An aspartate in a cysteine-rich loop marks this site on the target, DnaJ (Hsp40) homolog subfamily C member 24 from teleost fish. Facing it is a helical minibinder of 78 residues.

Target sequence: MCAAEQTDLYAVLGAHPSDSVQQLRRRYQQLALQFHPDRVGGQRSSTAESALSRFLEVDAAWKILSDQNTRREYDSQRRAEALKQDWPVDYTVHLEDMSFDPDDRMFVCDCRCGGGFSISEQEVEETQQEDGKEGTRRSVLVCCDTCSLSVCVTWTSNWKAQLHGT

Starting binder: PPYLYSLPLSPEQRRRAERFIEENGPAGIQYYRFIRNGVRRIKKSDDPEAVIERYSRKFIYYPEAWDLFLSIARDVLQ

Structure prediction before any mutation:
Amino acid sequence: MCAAEQTDLYAVLGAHPSDSVQQLRRRYQQLALQFHPDRVGGQRSSTAESALSRFLEVDAAWKILSDQNTRREYDSQRRAEALKQDWPVDYTVHLEDMSFDPDDRMFVCDCRCGGGFSISEQEVEETQQEDGKEGTRRSVLVCCDTCSLSVCVTWTSNWKAQLHGT
Amino acid sequence: PPYLYSLPLSPEQRRRAERFIEENGPAGIQYYRFIRNGVRRIKKSDDPEAVIERYSRKFIYYPEAWDLFLSIARDVLQ
């Protein structure tokens, strides 16, 4: 499922994610005055409907971005979405081809950049339990710990049996 | 979260990790994996400072995660 049609609140204000709250306030005030119902209230046209819709959108964006806590939450979601959509390499790594570290109970493999990918044994176990179907292929997106590459780590429900054959 | 069991965290570090993951969602999980693997590499390295240096650029936009990583690394190297 692609999530490409999500609303960008900074774009609603004509602003950038790096802008200070004072810069955001200035943008909000300009837009709110431009589209305020009193400014366009004498018109019975599609322009007046569009202005009201825009005003409500601008006000909703400001409510989120003006508060430090809700802005931080929104920025966190934006960064997470960027990680999902901005990785340059998509290839599959089978869990059985990863190295297992028994001391830390992690699966690891090298990235060509010199860093690597890692997922814990517990993460695999819990992901596998969600559907419970025998033979069902499961996968988790894992980002490289030093560069921007991501891999799809995949396995089937019998992954423990395959790994005991080390 | 179960993935926290693979690192020996102090109570303070555990609360910081849990808050960071909660506040950052999927990105928080990825950065916790970076910390976990970074600590593993430090434990196995003859030059832990070089390992830490390789990670500094990855954490530029997440200074709280970087501070947490350094805190855990300091404990492991003691």
């Amino acid at each position: 499922m692609c999530a490409a049609e999500q609303t960008d609140l900074y774009a609603v204000l004509g602003a950038h994610p790096s802008d200070s709250v004072q810069q955001l306030r200035r943008r909000y005030q300009q837009l709110a005055l431009q589209f305020h119902p009193d400014r366009v209230g004498g018109q019975r046209s599609s322009t007046a409907e569009s202005a009201l819709s825009r005003f409500l959108e601008v006000d909703a964006a400001w409510k989120i971005l003006s508060d430090q806590n809700t802005r931080r939450e929104y920025d966190s979601q934006r960064r997470a979405e960027a990680l999902k959509q901005d990785w340059p390499v998509d290839y599959t790594v089978h869990l059985e081809d990863m190295s297992f570290d028994p001391d830390d109970r992690m699966f690891v493999c090298d990235c060509r950049c010199g860093g690597g990918f890692s997922i814990s044994e517990q993460e695999v176990e819990e992901t596998q339990q969600e559907d419970g179907k025998e033979g069902t292929r499961r996968s988790v997106l894992v980002c490289c710990d030093t560069c921007s590459l991501s891999v799809c780590v995949t396995w089937t429900s019998n992954w423990k049996a395959q790994l005991h054959g080390t | 979260p179960p993935y926290l069991y693979s690192l020996p965290l102090s109570p303070e570090q555990r609360r910081r990790a849990e808050r960071f993951i909660e506040e950052n969602g999927p990105a928080g999980i990825q950065y916790y994996r970076f910390i976990r693997n970074g600590v593993r590499r430090i434990k196995k390295s003859d030059d832990p400072e070089a390992v830490i240096e390789r990670y500094s650029r990855k954490f530029i936009y997440y200074p709280e995660a970087w501070d947490l990583f350094l805190s855990i690394a300091r404990d492991v190297l003691q």

Every structure and binding outcome here comes from computation, not from experiment. Each round makes one substitution in the baseline, the best design so far. At the start, the binder's third helix supplies most of the contacts, and both it and the fourth helix reach that aspartate, target Asp145.

Round 1 tries R41Q, and the binder's predicted hold on the target loosens sharply. Binder Arg41, on the third helix, forms a salt bridge with target Asp145 and rests against Gly115. With the shorter, neutral glutamine, no reliable complex emerges, suggesting that arginine's pairing with the aspartate matters.

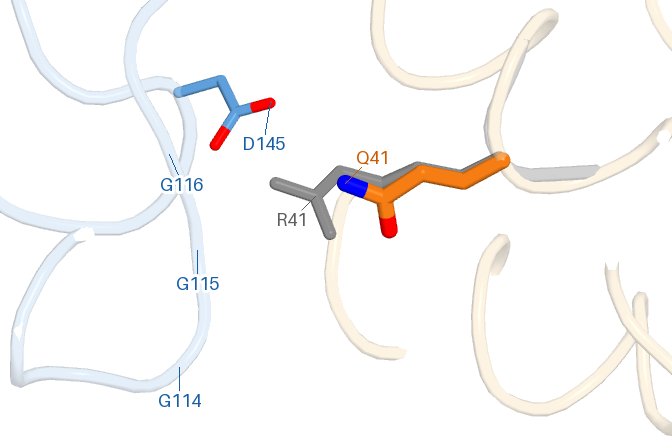
R41Q overlaid on the earlier pose near target Gly115 and Asp145, with the old side chain gray, the new one orange and target residues blue. Throughout, dashed lines are the polar contacts of just the one model drawn; a bond that most other predictions lack is treated as absent in the text.

In round 2, K58R leaves modelled engagement far below the baseline. From the fourth helix, binder Lys58 hydrogen-bonds to the backbone of target Cys144 and Cys147 and lies against Asp145 and Thr146. Arginine keeps the charge, yet the binder's placement becomes uncertain. Its broad guanidinium group may not fit where lysine's compact tip does.

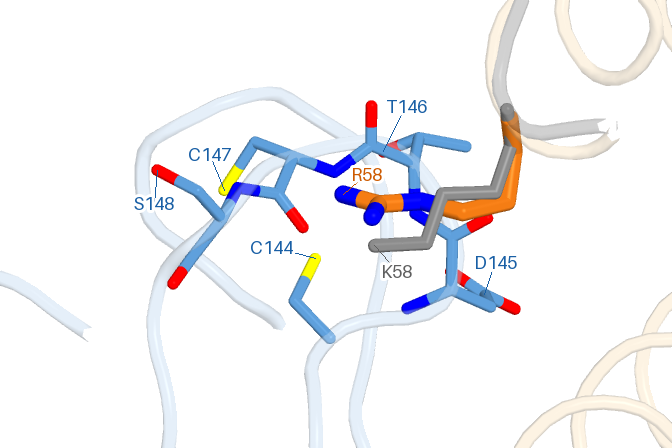
K58R overlaid on the earlier pose beside target Cys144, Asp145, Thr146 and Cys147.

The predicted outcome of Y5K, in round 3, is a large loss. Binder Tyr5, on the first helix, leans on target Gln122, whereas the lysine variant finds no convincing position. A flexible, charged chain may be a poor replacement for the flat ring, though this contact hardly explains so large a drop.

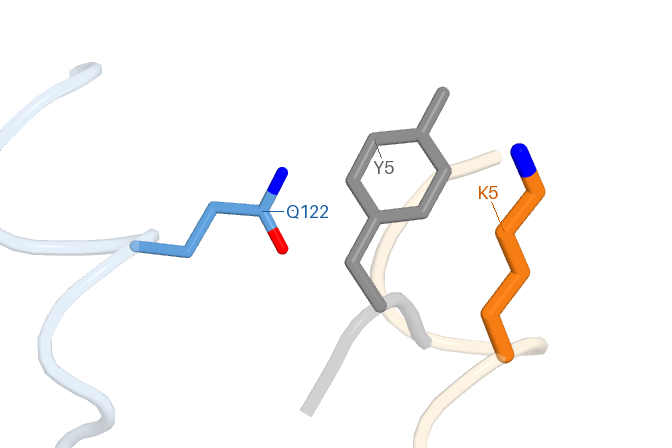
Y5K beside target Gln122.

In round 4, the computed effect of R33L on binding is a steep reduction. Binder Arg33, on the third helix, makes a salt bridge with target Glu123 and a hydrogen bond to the Leu141 backbone. Leucine's side chain can make neither, which probably explains why the complex is no longer well defined.

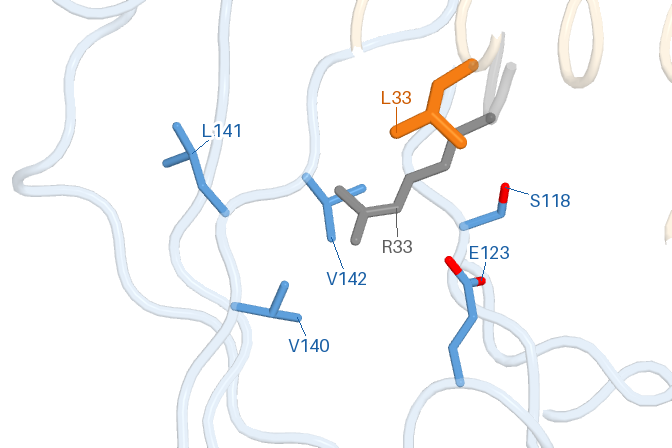
R33L near target Glu123, Leu141 and Val142.

With Q30L in round 5, the expected grip weakens greatly. Binder Gln30, also on the third helix, hydrogen-bonds to the backbone of target Leu141 and Cys143 and nestles against the latter. The leucine variant cannot be placed reliably. Exposed strand backbone needs polar partners, and leucine would likely cover it without satisfying it.

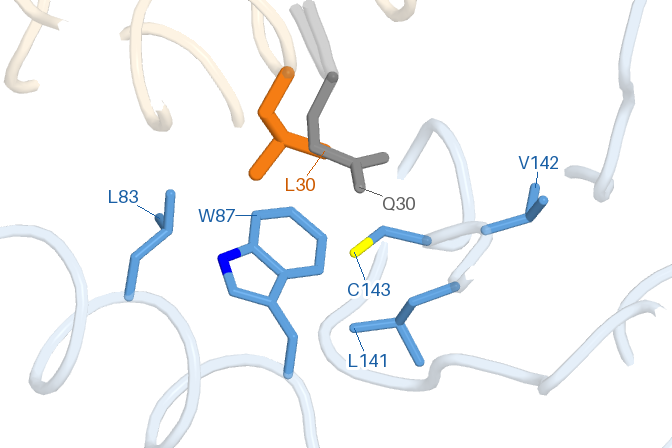
Q30L among target Leu83, Trp87, Leu141, Val142 and Cys143.

Round 6 brings F34V, and predicted engagement improves over the baseline. On the third helix, binder Phe34 lies across target Cys143, Cys144 and Asp145, while valine touches only Asp145. Elsewhere, binder Gln30 and Arg33 gain packing against target Val142, and binder Pro2 gains a backbone hydrogen bond to target Gln122. The smaller side chain may let its neighbors settle closer, so it pays to look beyond the substituted position. F34V joins the baseline.

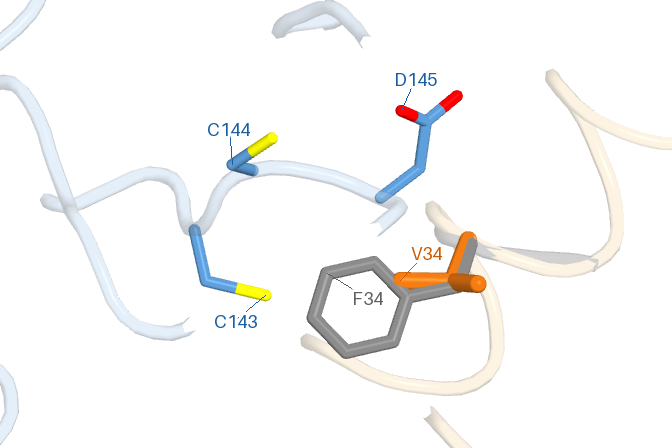
F34V near target Cys143, Cys144 and Asp145, with the old binder overlaid on the new pose.

For R40Y, in round 7, the modelled outcome is a heavy loss. Binder Arg40, on the third helix, forms a salt bridge with target Asp101 and stretches along Asp104, Met106 and Val108. Tyrosine offers packing surface but no positive charge, and it yields no trustworthy arrangement. Bulk alone seems insufficient.

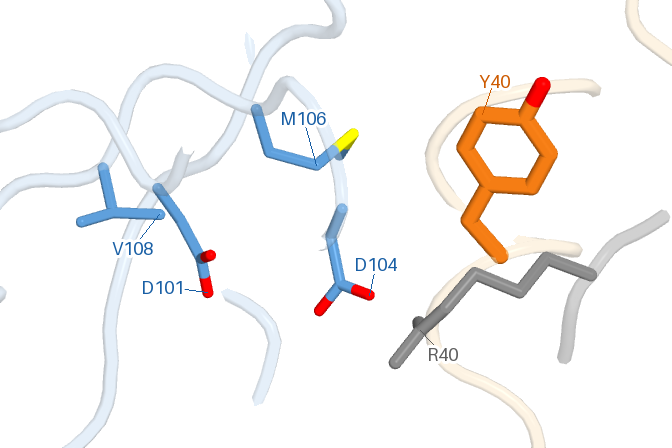
R40Y near target Asp101, Asp104, Met106 and Val108.

In round 8, the effect of R40S on predicted binding is a large reduction. Serine is presumably too short to reproduce either arginine's link to target Asp101 or its packing against Met106 and Val108, and the binder's position is left unresolved.

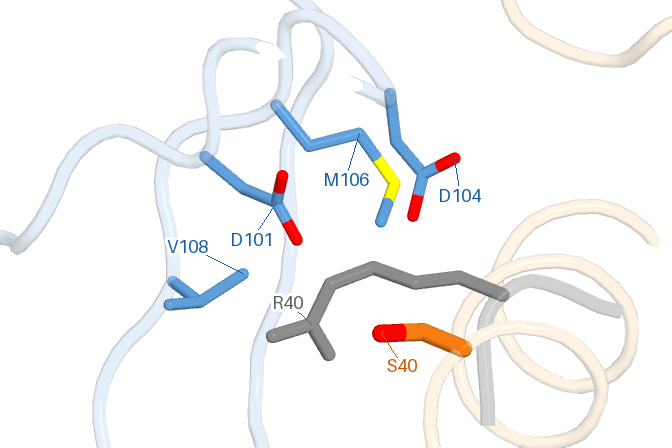
R40S facing target Asp101, Asp104, Met106 and Val108.

With W66L in round 9, the computed hold slackens severely. In the baseline, binder Trp66 on the fifth helix touches target His16; with leucine, no dependable complex appears. The large indole ring may matter for that contact or for the binder's own fold, and the contacts cannot tell these apart.

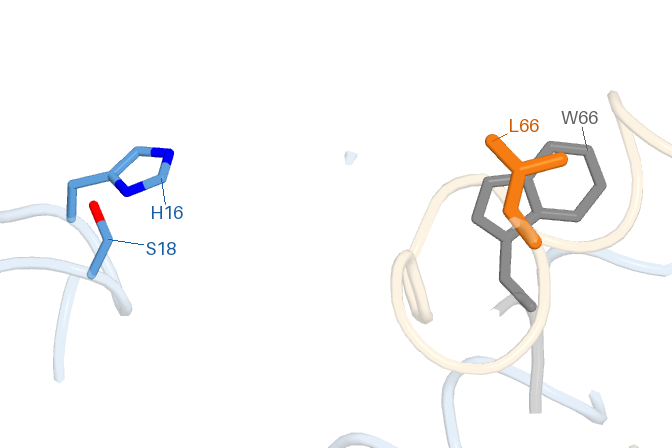
W66L near target His16 and Ser18.

Round 10 tests R41K, and expected engagement falls far short of the baseline. Binder Arg41 still pairs with target Asp145, but the lysine variant has no clear placement despite its matching charge. Arginine's longer reach, or its forked hydrogen-bonding tip, probably suits this carboxylate.

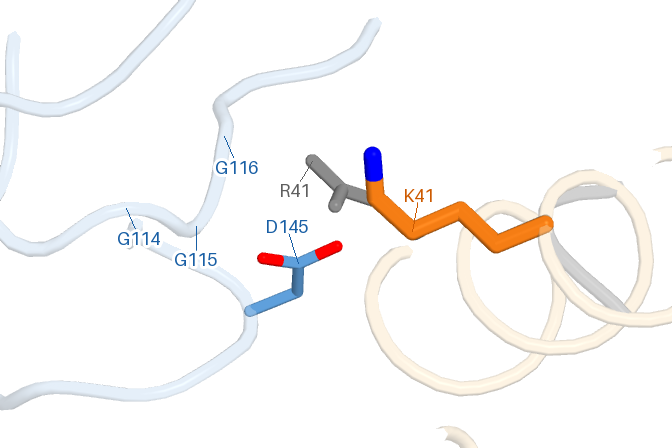
R41K overlaid on the earlier pose near target Gly114, Gly115, Gly116 and Asp145.

The predicted result of R40M, in round 11, is a major loss. Methionine could in principle mimic arginine's packing along target Met106 and Val108, but it gives no credible complex. Like tyrosine and serine, it cannot form the salt bridge to target Asp101, a plausible common cause.

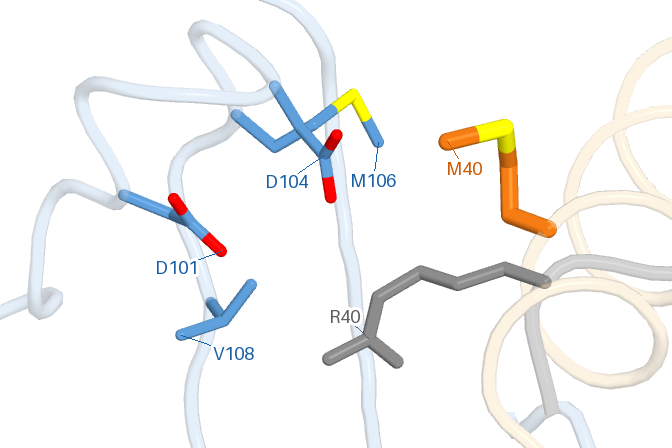
R40M beside target Asp101, Asp104, Met106 and Val108.

In round 12, the modelled effect of Y62F on binding is an improvement. Binder Tyr62, in a loop, rests on target Arg79; phenylalanine keeps that contact and adds Ala82 and Leu83 on the same target helix. Binder Tyr61 gains packing and a backbone hydrogen bond with target Arg79, while binder Pro63 leaves target Pro17 and Ser18. Removing the hydroxyl likely lets the ring sit more comfortably on this nonpolar patch. Y62F is carried forward alongside F34V.

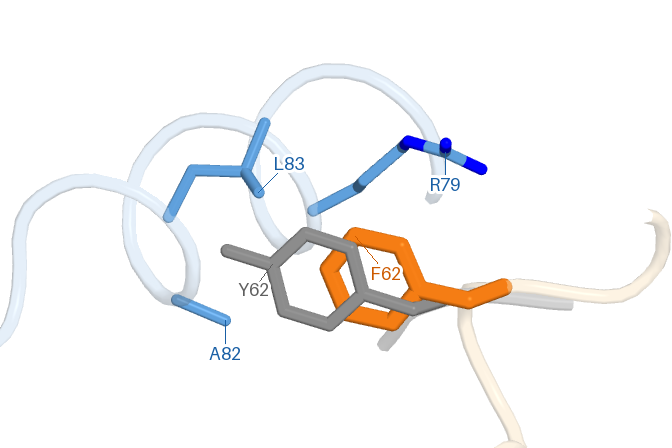
Y62F beside target Arg79, Ala82 and Leu83.

With R33P in round 13, the predicted hold loosens drastically. Besides bonding to target Glu123 and Leu141, binder Arg33 now lies against Val142. The proline variant has no settled binding mode. Like leucine, proline lacks the polar tip for those bonds, and it may also distort the helix.

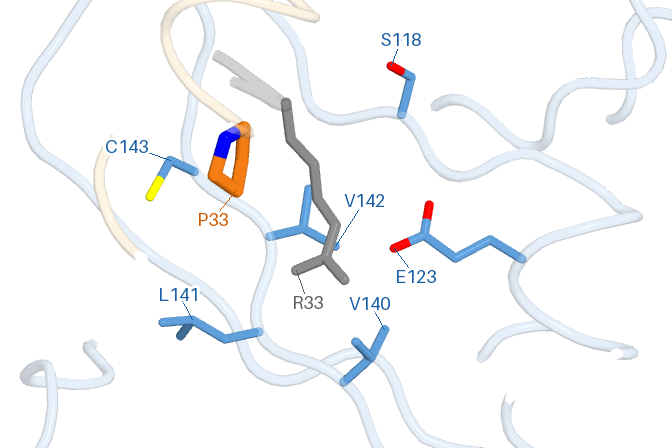
R33P near target Glu123, Leu141, Val142 and Cys143.

Round 14 repeats Q30L on the updated baseline, and computed engagement is greatly reduced. Binder Gln30 still bonds to the backbone of target Leu141 and Cys143 and now also touches Val142. Leucine again leaves the complex uncertain, so gains elsewhere apparently cannot make up for those hydrogen bonds.

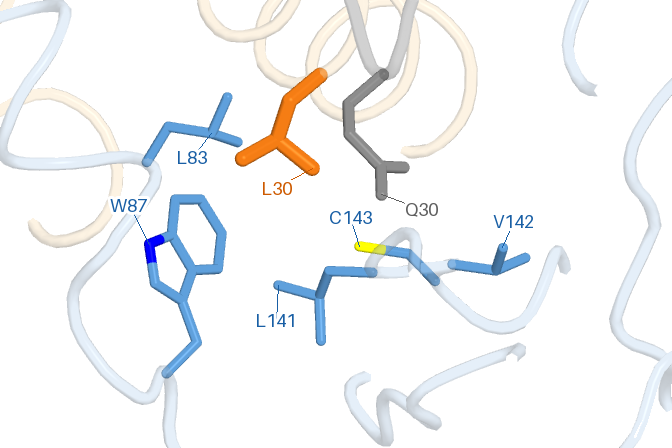
Q30L near target Leu83, Trp87, Leu141, Val142 and Cys143.

The expected outcome of R41M, in round 15, is a large loss. Methionine cannot replace the salt bridge to target Asp145, and the binder cannot be positioned with confidence. Taken with glutamine and lysine, this suggests that the position needs arginine's charge and shape together.

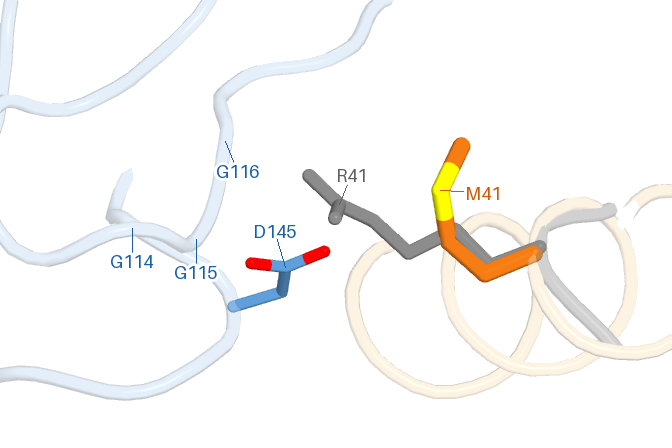
R41M overlaid on the earlier pose near target Gly115 and Asp145.

In round 16, the effect of E64D on predicted binding is about neutral. Binder Glu64, on the fifth helix, forms a salt bridge with target Arg79, and aspartate does too. The flexible arginine probably accommodates the shorter acid. The baseline keeps Glu64.

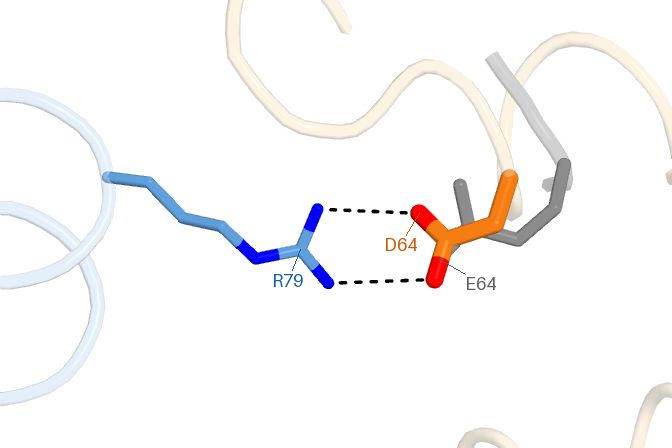
E64D beside target Arg79.

The best design overall is F34V+Y62F. Its interface is confidently modelled, and it is predicted to engage the target far better than the starting binder does.

Final binder: PPYLYSLPLSPEQRRRAERFIEENGPAGIQYYRVIRNGVRRIKKSDDPEAVIERYSRKFIYFPEAWDLFLSIARDVLQ

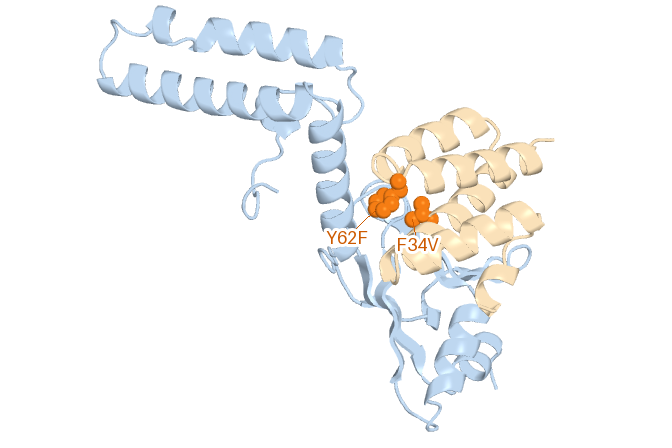
The whole final complex, with the target pale blue, the binder pale orange and the F34V+Y62F side chains as orange spheres.

For this target, the predictions favor precisely matched polar side chains on the binder's third and fourth helices. Arginines at binder positions 33, 40 and 41 meet target Glu123, Asp101 and Asp145, respectively, while binder Gln30 and Lys58 hydrogen-bond to target backbone. Binder Asn37 and Tyr55 also bond to target Asp145, though neither is tested by substitution.

Around that network, the predictions favor a small valine at binder position 34 and phenylalanine at 62, facing target Ala82 and Leu83. Either acid serves at binder position 64, and Tyr5 and Trp66 are best kept, for less clear reasons. They argue against replacing the polar anchors with short or nonpolar side chains, and against assuming that lysine and arginine are interchangeable around the target's Asp145 loop.